# Shaping a nanobody around a proline-rich loop

A proline, the second of two in a row, sits in a surface loop of our target, a nuclear transport factor 2 family protein from Pseudonocardiaceae. Its ring offers a nonpolar surface, and its backbone carbonyl can accept a hydrogen bond. None of the binders here has been made or tested; all structures and outcomes are predictions.

Target sequence: MGSLGELAAAHVRRFNEAVRTGDWSTFADGFTEDATVTFTGPPVPAMAGRAAIEAGYRSAPPDDTITALATREAGDQVEVAYAWDKAPGELAGTMTLQVANGLITRLAVRLD

Starting nanobody: QVQLQESGGGLVQAGGSLRLSCAASGTTVNILSMGWYRQAPGKERELVAGIDENGNTGYADSVKGRFTISRDNAKNTVYLQMNSLKPEDTAVYYCAVFVNDPSSSRSNYYYWGQGTQVTVSS

Predicted structure:
Amino acid sequence: MGSLGELAAAHVRRFNEAVRTGDWSTFADGFTEDATVTFTGPPVPAMAGRAAIEAGYRSAPPDDTITALATREAGDQVEVAYAWDKAPGELAGTMTLQVANGLITRLAVRLD
Amino acid sequence: QVQLQESGGGLVQAGGSLRLSCAASGTTVNILSMGWYRQAPGKERELVAGIDENGNTGYADSVKGRFTISRDNAKNTVYLQMNSLKPEDTAVYYCAVFVNDPSSSRSNYYYWGQGTQVTVSS
């Protein structure tokens, strides 16, 4: 597994821990200060900056954890197809991560 | 089973205003966010505006300062006030909702309405 794949797995672990604990500040530490998170499908506005990412997830936290179904590296980014743990094995969406210096600079989530 | 009913679209001259509304019915679940996407011919669907259950809002850059989103939680209804309309705002506008239904096998999922046409003539 390449270093992008390891960073994506770490992101999934940070997401799941935040869901379990309510601690979204540790989740946000995985992002660069100027990182963005975008969503396609739901009416969730883009989050620009680490502080906005923390605030956005804290304000409307997901109520389930996720499991990676497949991970693919493509150039300078990694894609993760995932399932919600309440519906295991069923594709919920795809995350695309871009990284720099071990931190996420862009996360794009397309919900299926 | 969430059902979405959009209204308020139509034809308007540039510089004019329209107010879209969308009522969500048939749900016993928590509606986490409501909002509007649009799709112009030959273009990808884009998020126009969203509003979460606490009233926090976000807008596409192209509509900031001209469009205002609001919601009435008692009626499960979202509104989009569109002012200073431009021809480039012409699109089908889709109501969207993001929900949490703990009784479902799927958590945190979304619905889109059928869409309402907005046409802005120059």

Numbering runs sequentially along each chain, without an antibody scheme, and that proline is the target's Pro43. The binder meets its loop with Ser33 in CDR1, framework residues Tyr37, Leu47 and Trp112, and CDR3 residues Ala96, Phe98 and Tyr110. Each variant makes one replacement in the binder and is compared with the baseline, the best design so far.

## CDR2 between loop and helix

Q: What does phenylalanine in place of Asp52 do in CDR2?

A: It ranks far better and becomes the baseline. Aspartate only grazes the target's Ser59, whereas the ring lies against target loop residues Val44 and Pro45, and against Gly56, Ser59 and Ala60 around the end of a helix. This largely nonpolar patch probably suits an aromatic ring better than a charge that prefers water.

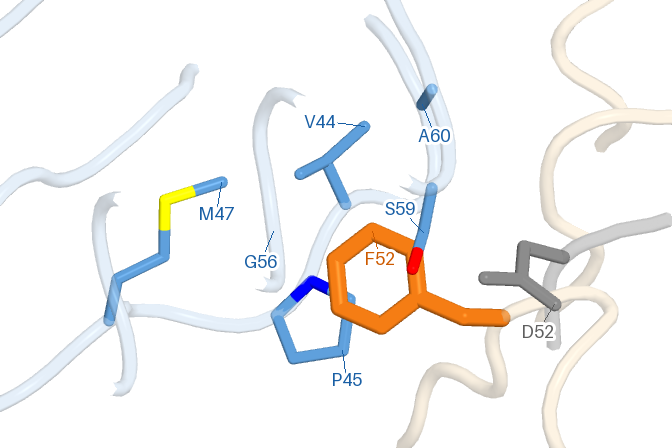
Phenylalanine (orange) in place of the binder's Asp52 (gray), with target residues Val44, Pro45, Met47, Gly56, Ser59 and Ala60 in blue. Only one of the repeated predictions is pictured each time, with dashes for its possible hydrogen bonds; the text follows the consensus of the predictions, so the two can differ.

Q: How does tyrosine in place of Phe52 fare?

A: It is predicted to be neutral, so phenylalanine stays. Tyrosine covers the same target patch except Gly56, and its hydroxyl seems to add little. Elsewhere, the binder's Asn100 shifts its hydrogen bond from target Asp63 to the backbone of target Pro61.

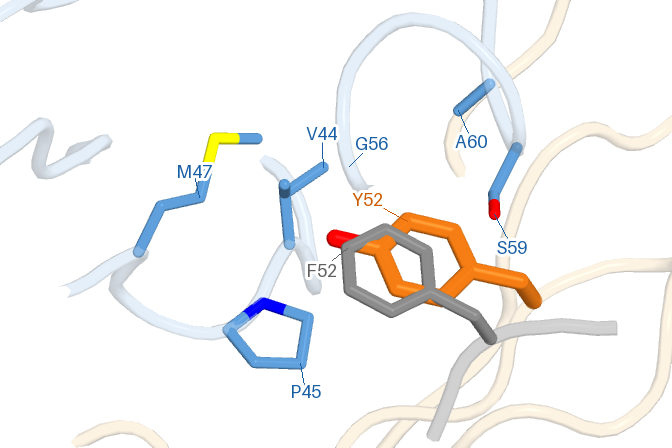
Tyrosine in place of Phe52, with target residues including Val44, Pro45, Ser59 and Ala60.

Q: What about alanine in place of Gly58, also in CDR2?

A: This variant is far inferior by the score. Glycine scarcely reaches the target's Pro45, and the added methyl rests against it. That contact does not explain the drop.

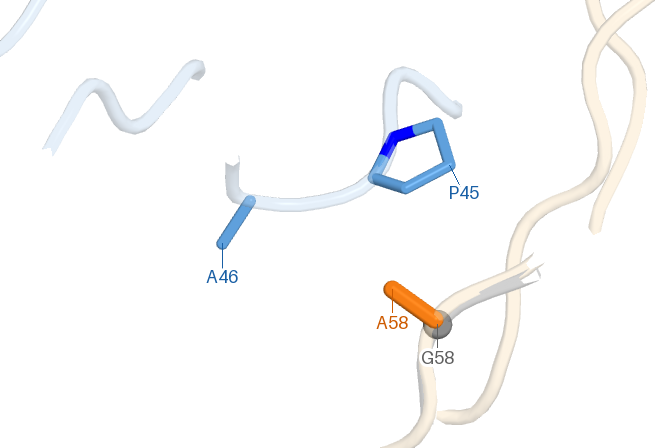
Alanine in place of Gly58, beside the target's Pro45 and Ala46.

## CDR3 beside the target's last strand

Q: What follows from isoleucine in place of Tyr110?

A: The design ranks far worse. Both side chains touch the target's Gly41, Pro42 and Leu111, but isoleucine loses the contact with target Asp112 and the hydrogen bond to Leu111's backbone. The binder's Trp112 also loses its bond to target Gly41. Nonpolar bulk alone appears insufficient here.

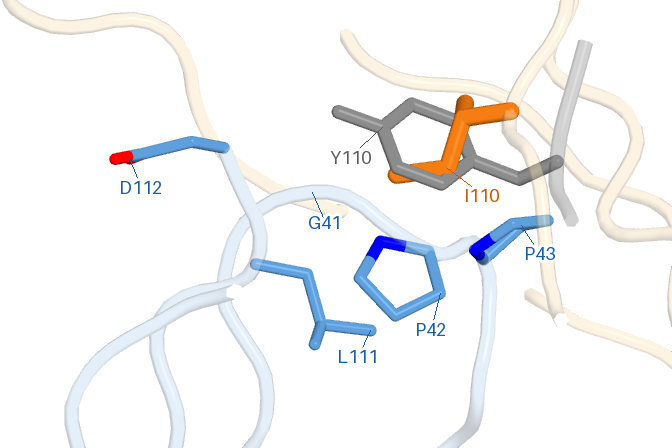
Isoleucine in place of Tyr110, with the target's Gly41, Pro42, Leu111 and Asp112.

Q: And aspartate in place of Tyr110?

A: It is predicted to be deleterious, and tyrosine stays. Of tyrosine's target partners only Gly41 remains. The binder's Trp112 again loses its hydrogen bond, and its Phe98 parts from target Pro43. Tyrosine's ring and hydroxyl probably both matter, though the contacts do not explain why aspartate costs less than isoleucine.

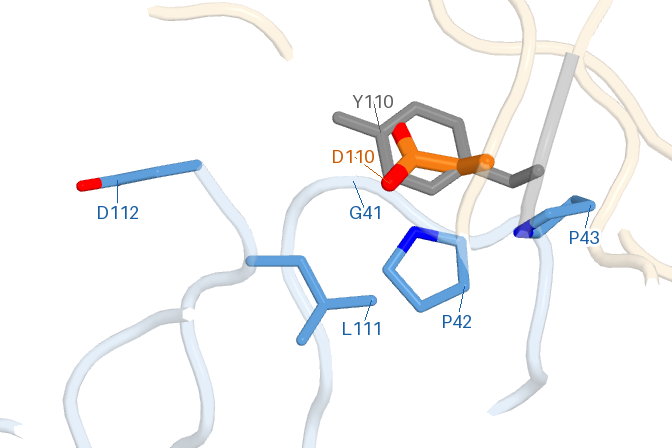
Aspartate in place of Tyr110, with the target's Gly41 to Pro43, Leu111 and Asp112.

## Facing the target's Pro43 and Asp63 loops

Q: How does CDR1 respond to histidine in place of Ser33?

A: The variant ranks far worse. Serine hydrogen bonds to the backbone of the target's Pro43, while the histidine design cannot be reliably positioned on the target. The ring may be too large for this spot.

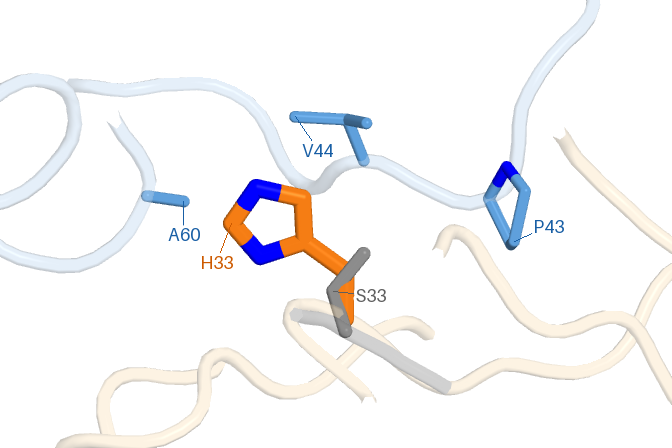
Histidine in place of Ser33, with the target's Pro43, Val44 and Ala60.

Q: What happens with leucine in place of Asn100 in CDR3?

A: By the score, it is inferior. Asparagine hydrogen bonds to the target's Asp63, whereas leucine merely leans on it. A carboxylate presumably prefers a polar neighbor.

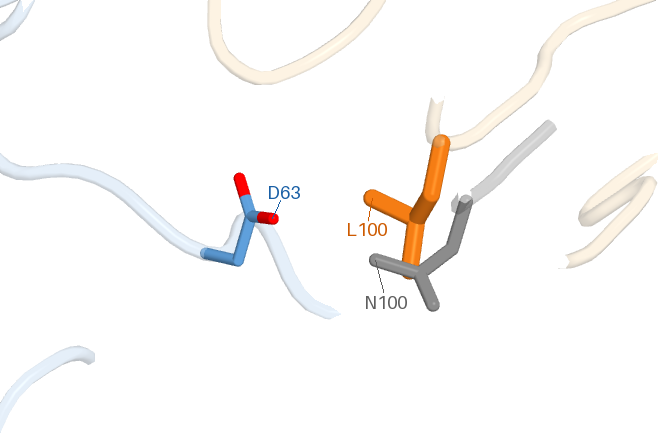
Leucine in place of Asn100, beside the target's Asp63.

Q: Back in CDR2, what does phenylalanine in place of Gly58 do?

A: It is predicted to be strongly deleterious. The ring meets target Pro45, which glycine only brushes, but the binder's Tyr37 loses both its hydrogen bond and its packing with target Gly41. Accommodating the ring may shift the binder along the loop.

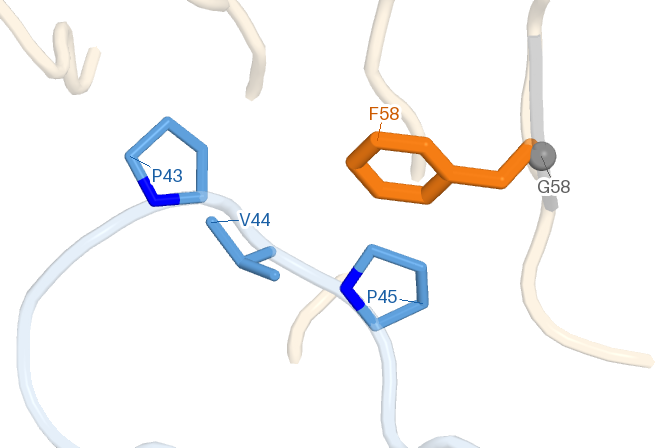
Phenylalanine in place of Gly58, with the old binder laid onto the new pose near the target's Pro43, Val44 and Pro45.

Q: Where does glutamate in place of Ser33 rank?

A: It ranks far worse. No trustworthy model of the complex emerges to show what becomes of serine's bond to target Pro43. A long, charged side chain that cannot donate a hydrogen bond seems a poor partner for a backbone carbonyl.

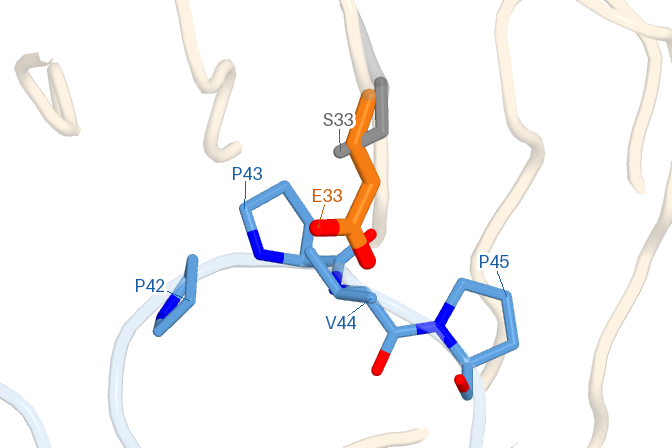
Glutamate in place of Ser33, laid onto the earlier design's pose beside the target's Pro42 to Pro45.

Q: What comes of arginine in place of Asn100?

A: It is about level with the baseline, which keeps asparagine. Arginine trades the hydrogen bond to target Asp63 for a salt bridge and packing, and also bonds to the backbone of target Pro61. The cost of ordering a long side chain and stripping water from it may offset these contacts.

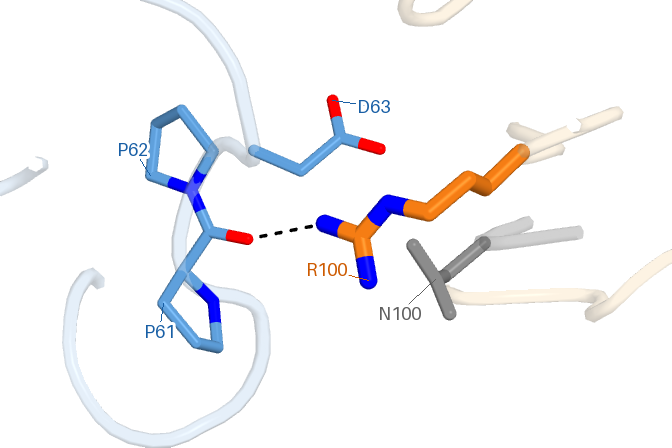
Arginine in place of Asn100, with the target's Pro61, Pro62 and Asp63.

Q: What is the effect of aspartate in place of Gly50 in CDR2?

A: The result is far inferior by the score. Glycine lightly touches the target's Pro43 and Pro45, and with aspartate the binder's placement becomes uncertain. A charge crowded against these proline rings is a plausible cause.

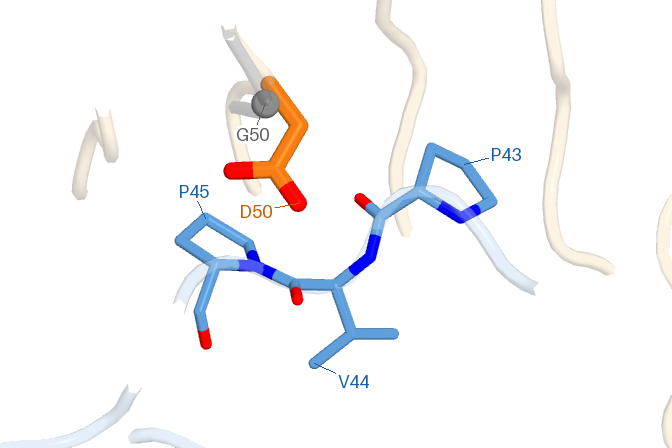
Aspartate in place of Gly50, laid onto the earlier design's pose with the target's Pro43, Val44 and Pro45.

Q: How about threonine in place of Ser33?

A: It ranks better and joins Phe52 in the baseline. Threonine keeps the hydrogen bond to the backbone of target Pro43 and also presses against that residue. Its extra methyl appears to fill a little space without displacing the hydroxyl.

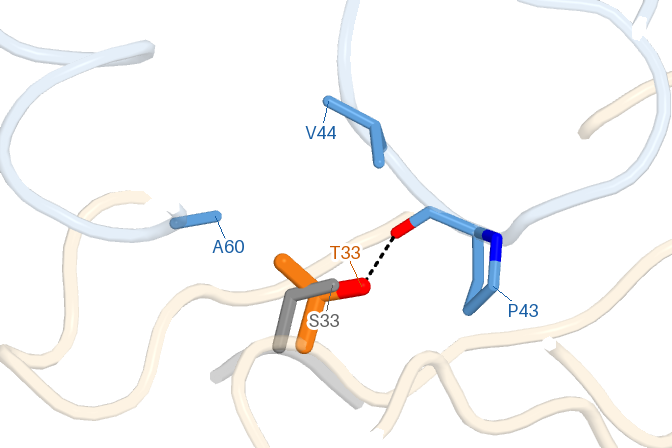
Threonine in place of Ser33, with the target's Pro43, Val44 and Ala60.

Q: Nearby in CDR1, what does alanine in place of Gly35 do?

A: It is predicted to be highly deleterious. Glycine makes only glancing contact with target Pro43, and the alanine design finds no dependable docking arrangement. The proline may need the space that glycine leaves open.

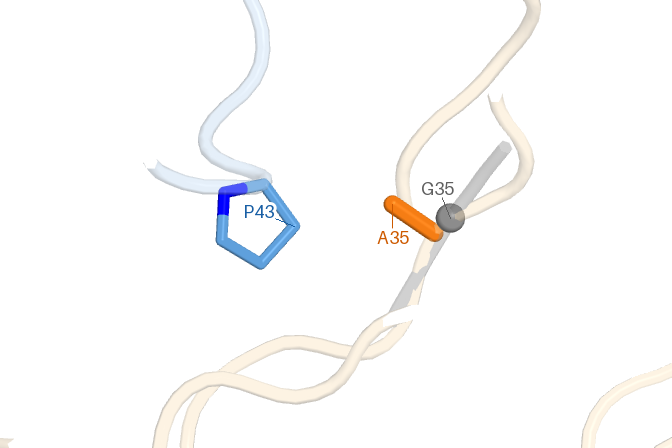
Alanine in place of Gly35, beside the target's Pro43.

## CDR1 and CDR2 along the helix and loop

Q: What happens with proline in place of Glu53 in CDR2?

A: It is superior by the score and is carried forward. Glutamate has no consistent target partner, whereas proline sits against the target's Ser59 and Ala60. The binder's Phe52 now reaches target Met47, and its Asn54 rests on Ser59, bonding through its own backbone instead of its side chain. Proline may steady CDR2 in a fitting shape, apparently outweighing the hydrogen bonds lost from binder Asn100 to target Asp63 and from binder Asn108 to target Pro61.

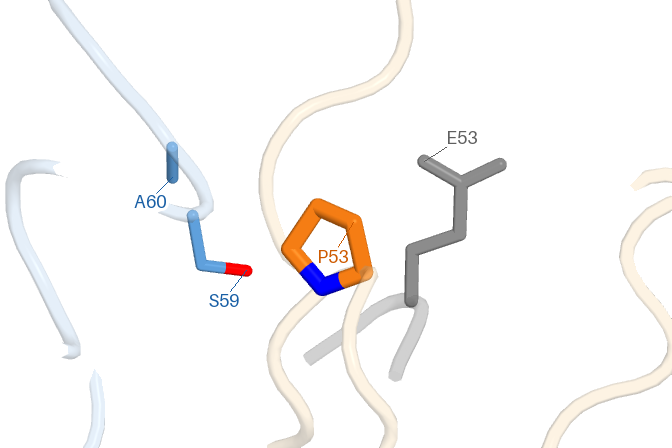
Proline in place of Glu53, with the target's Ser59 and Ala60.

Q: How does serine in place of Gly58 compare?

A: It ranks about the same, so glycine stays. Where glycine skims target Pro45, serine touches both Pro45 and Ala46 and hydrogen bonds to the latter's backbone. Meanwhile, binder Thr33 shifts its packing from target Pro43 to Pro45, and binder Tyr37 and Trp112 lose contacts with target Gly41. The new bond may compensate in a way alanine and phenylalanine cannot, although those belong to an earlier baseline.

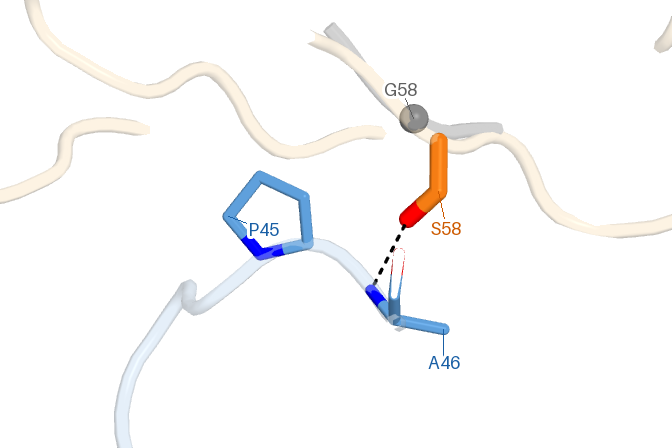
Serine in place of Gly58, beside the target's Pro45 and Ala46.

Q: What results from alanine in place of Thr33?

A: The variant ranks worse. Alanine still touches the target's Pro43 and Val44 but lacks threonine's hydrogen bond to the Pro43 backbone, which suggests that the hydroxyl matters.

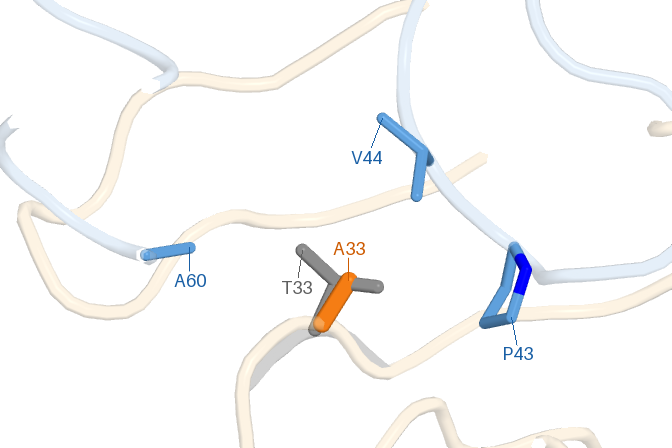
Alanine in place of Thr33, with the target's Pro43, Val44 and Ala60.

## CDR3 near the target's Trp84

Q: What does glutamine in place of Asn108 do?

A: It is predicted to be neutral and is not kept. Either amide lies against the target's Pro62 and Trp84, so the extra length seems to add little. Elsewhere in the binder, Phe98, Asn100 and Ser107 gain contacts while Thr33, Tyr37 and Phe52 lose some.

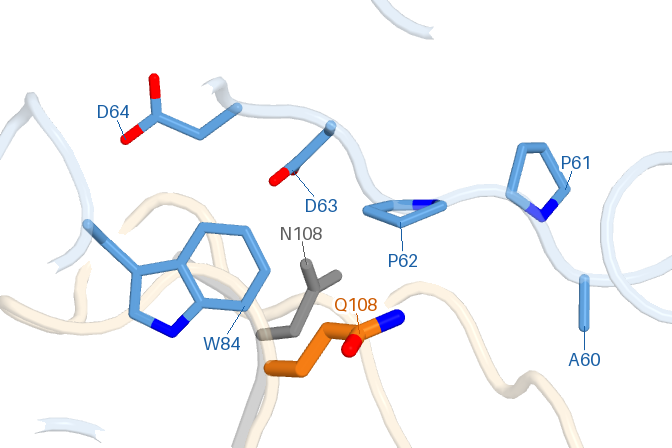
Glutamine in place of Asn108, with the target's Ala60 to Asp64 and Trp84.

Q: And proline in place of Ser107?

A: By the score the two are comparable, and serine stays. Proline keeps contact with the target's Asp64 and Trp84 and adds Lys86, but gives up the hydrogen bond to Asp64. The binder's Phe98 also leaves target Val44. These changes may roughly cancel.

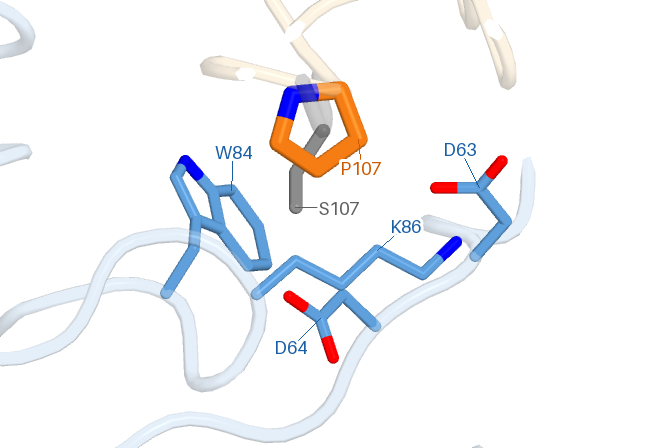
Proline in place of Ser107, with the target's Asp63, Asp64, Trp84 and Lys86.

## The whole interface

The best design carries threonine in place of Ser33, phenylalanine in place of Asp52 and proline in place of Glu53. It ranks far better than the start, and its interface is predicted with confidence.

Final nanobody: QVQLQESGGGLVQAGGSLRLSCAASGTTVNILTMGWYRQAPGKERELVAGIFPNGNTGYADSVKGRFTISRDNAKNTVYLQMNSLKPEDTAVYYCAVFVNDPSSSRSNYYYWGQGTQVTVSS

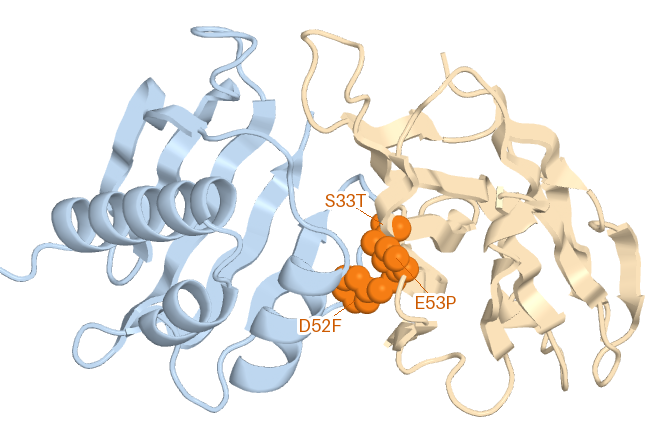
The final complex, with the target pale blue, the binder pale orange and side chains that differ from the start as orange spheres.

The predictions favor a binder that cradles the target's Gly41 to Pro45 loop and hydrogen bonds to its backbone, as Thr33, Tyr37 and Trp112 do, with Leu47, Ala96 and Phe98 supplying nonpolar surface. At binder position 33 they favor a small hydroxyl side chain, especially threonine. Position 52 calls for an aromatic ring spanning loop and helix, position 53 for proline at the helix end, and position 110 for tyrosine, which both packs and hydrogen bonds.

Binder positions 100, 107 and 108 look more tolerant, though polar side chains fare better than leucine at 100. The predictions argue against bulk or negative charge at binder position 33, alanine at 35, aspartate at 50, and nonpolar side chains at 58. Where the binder's glycines face the target's prolines, no replacement tried ranks better than glycine itself.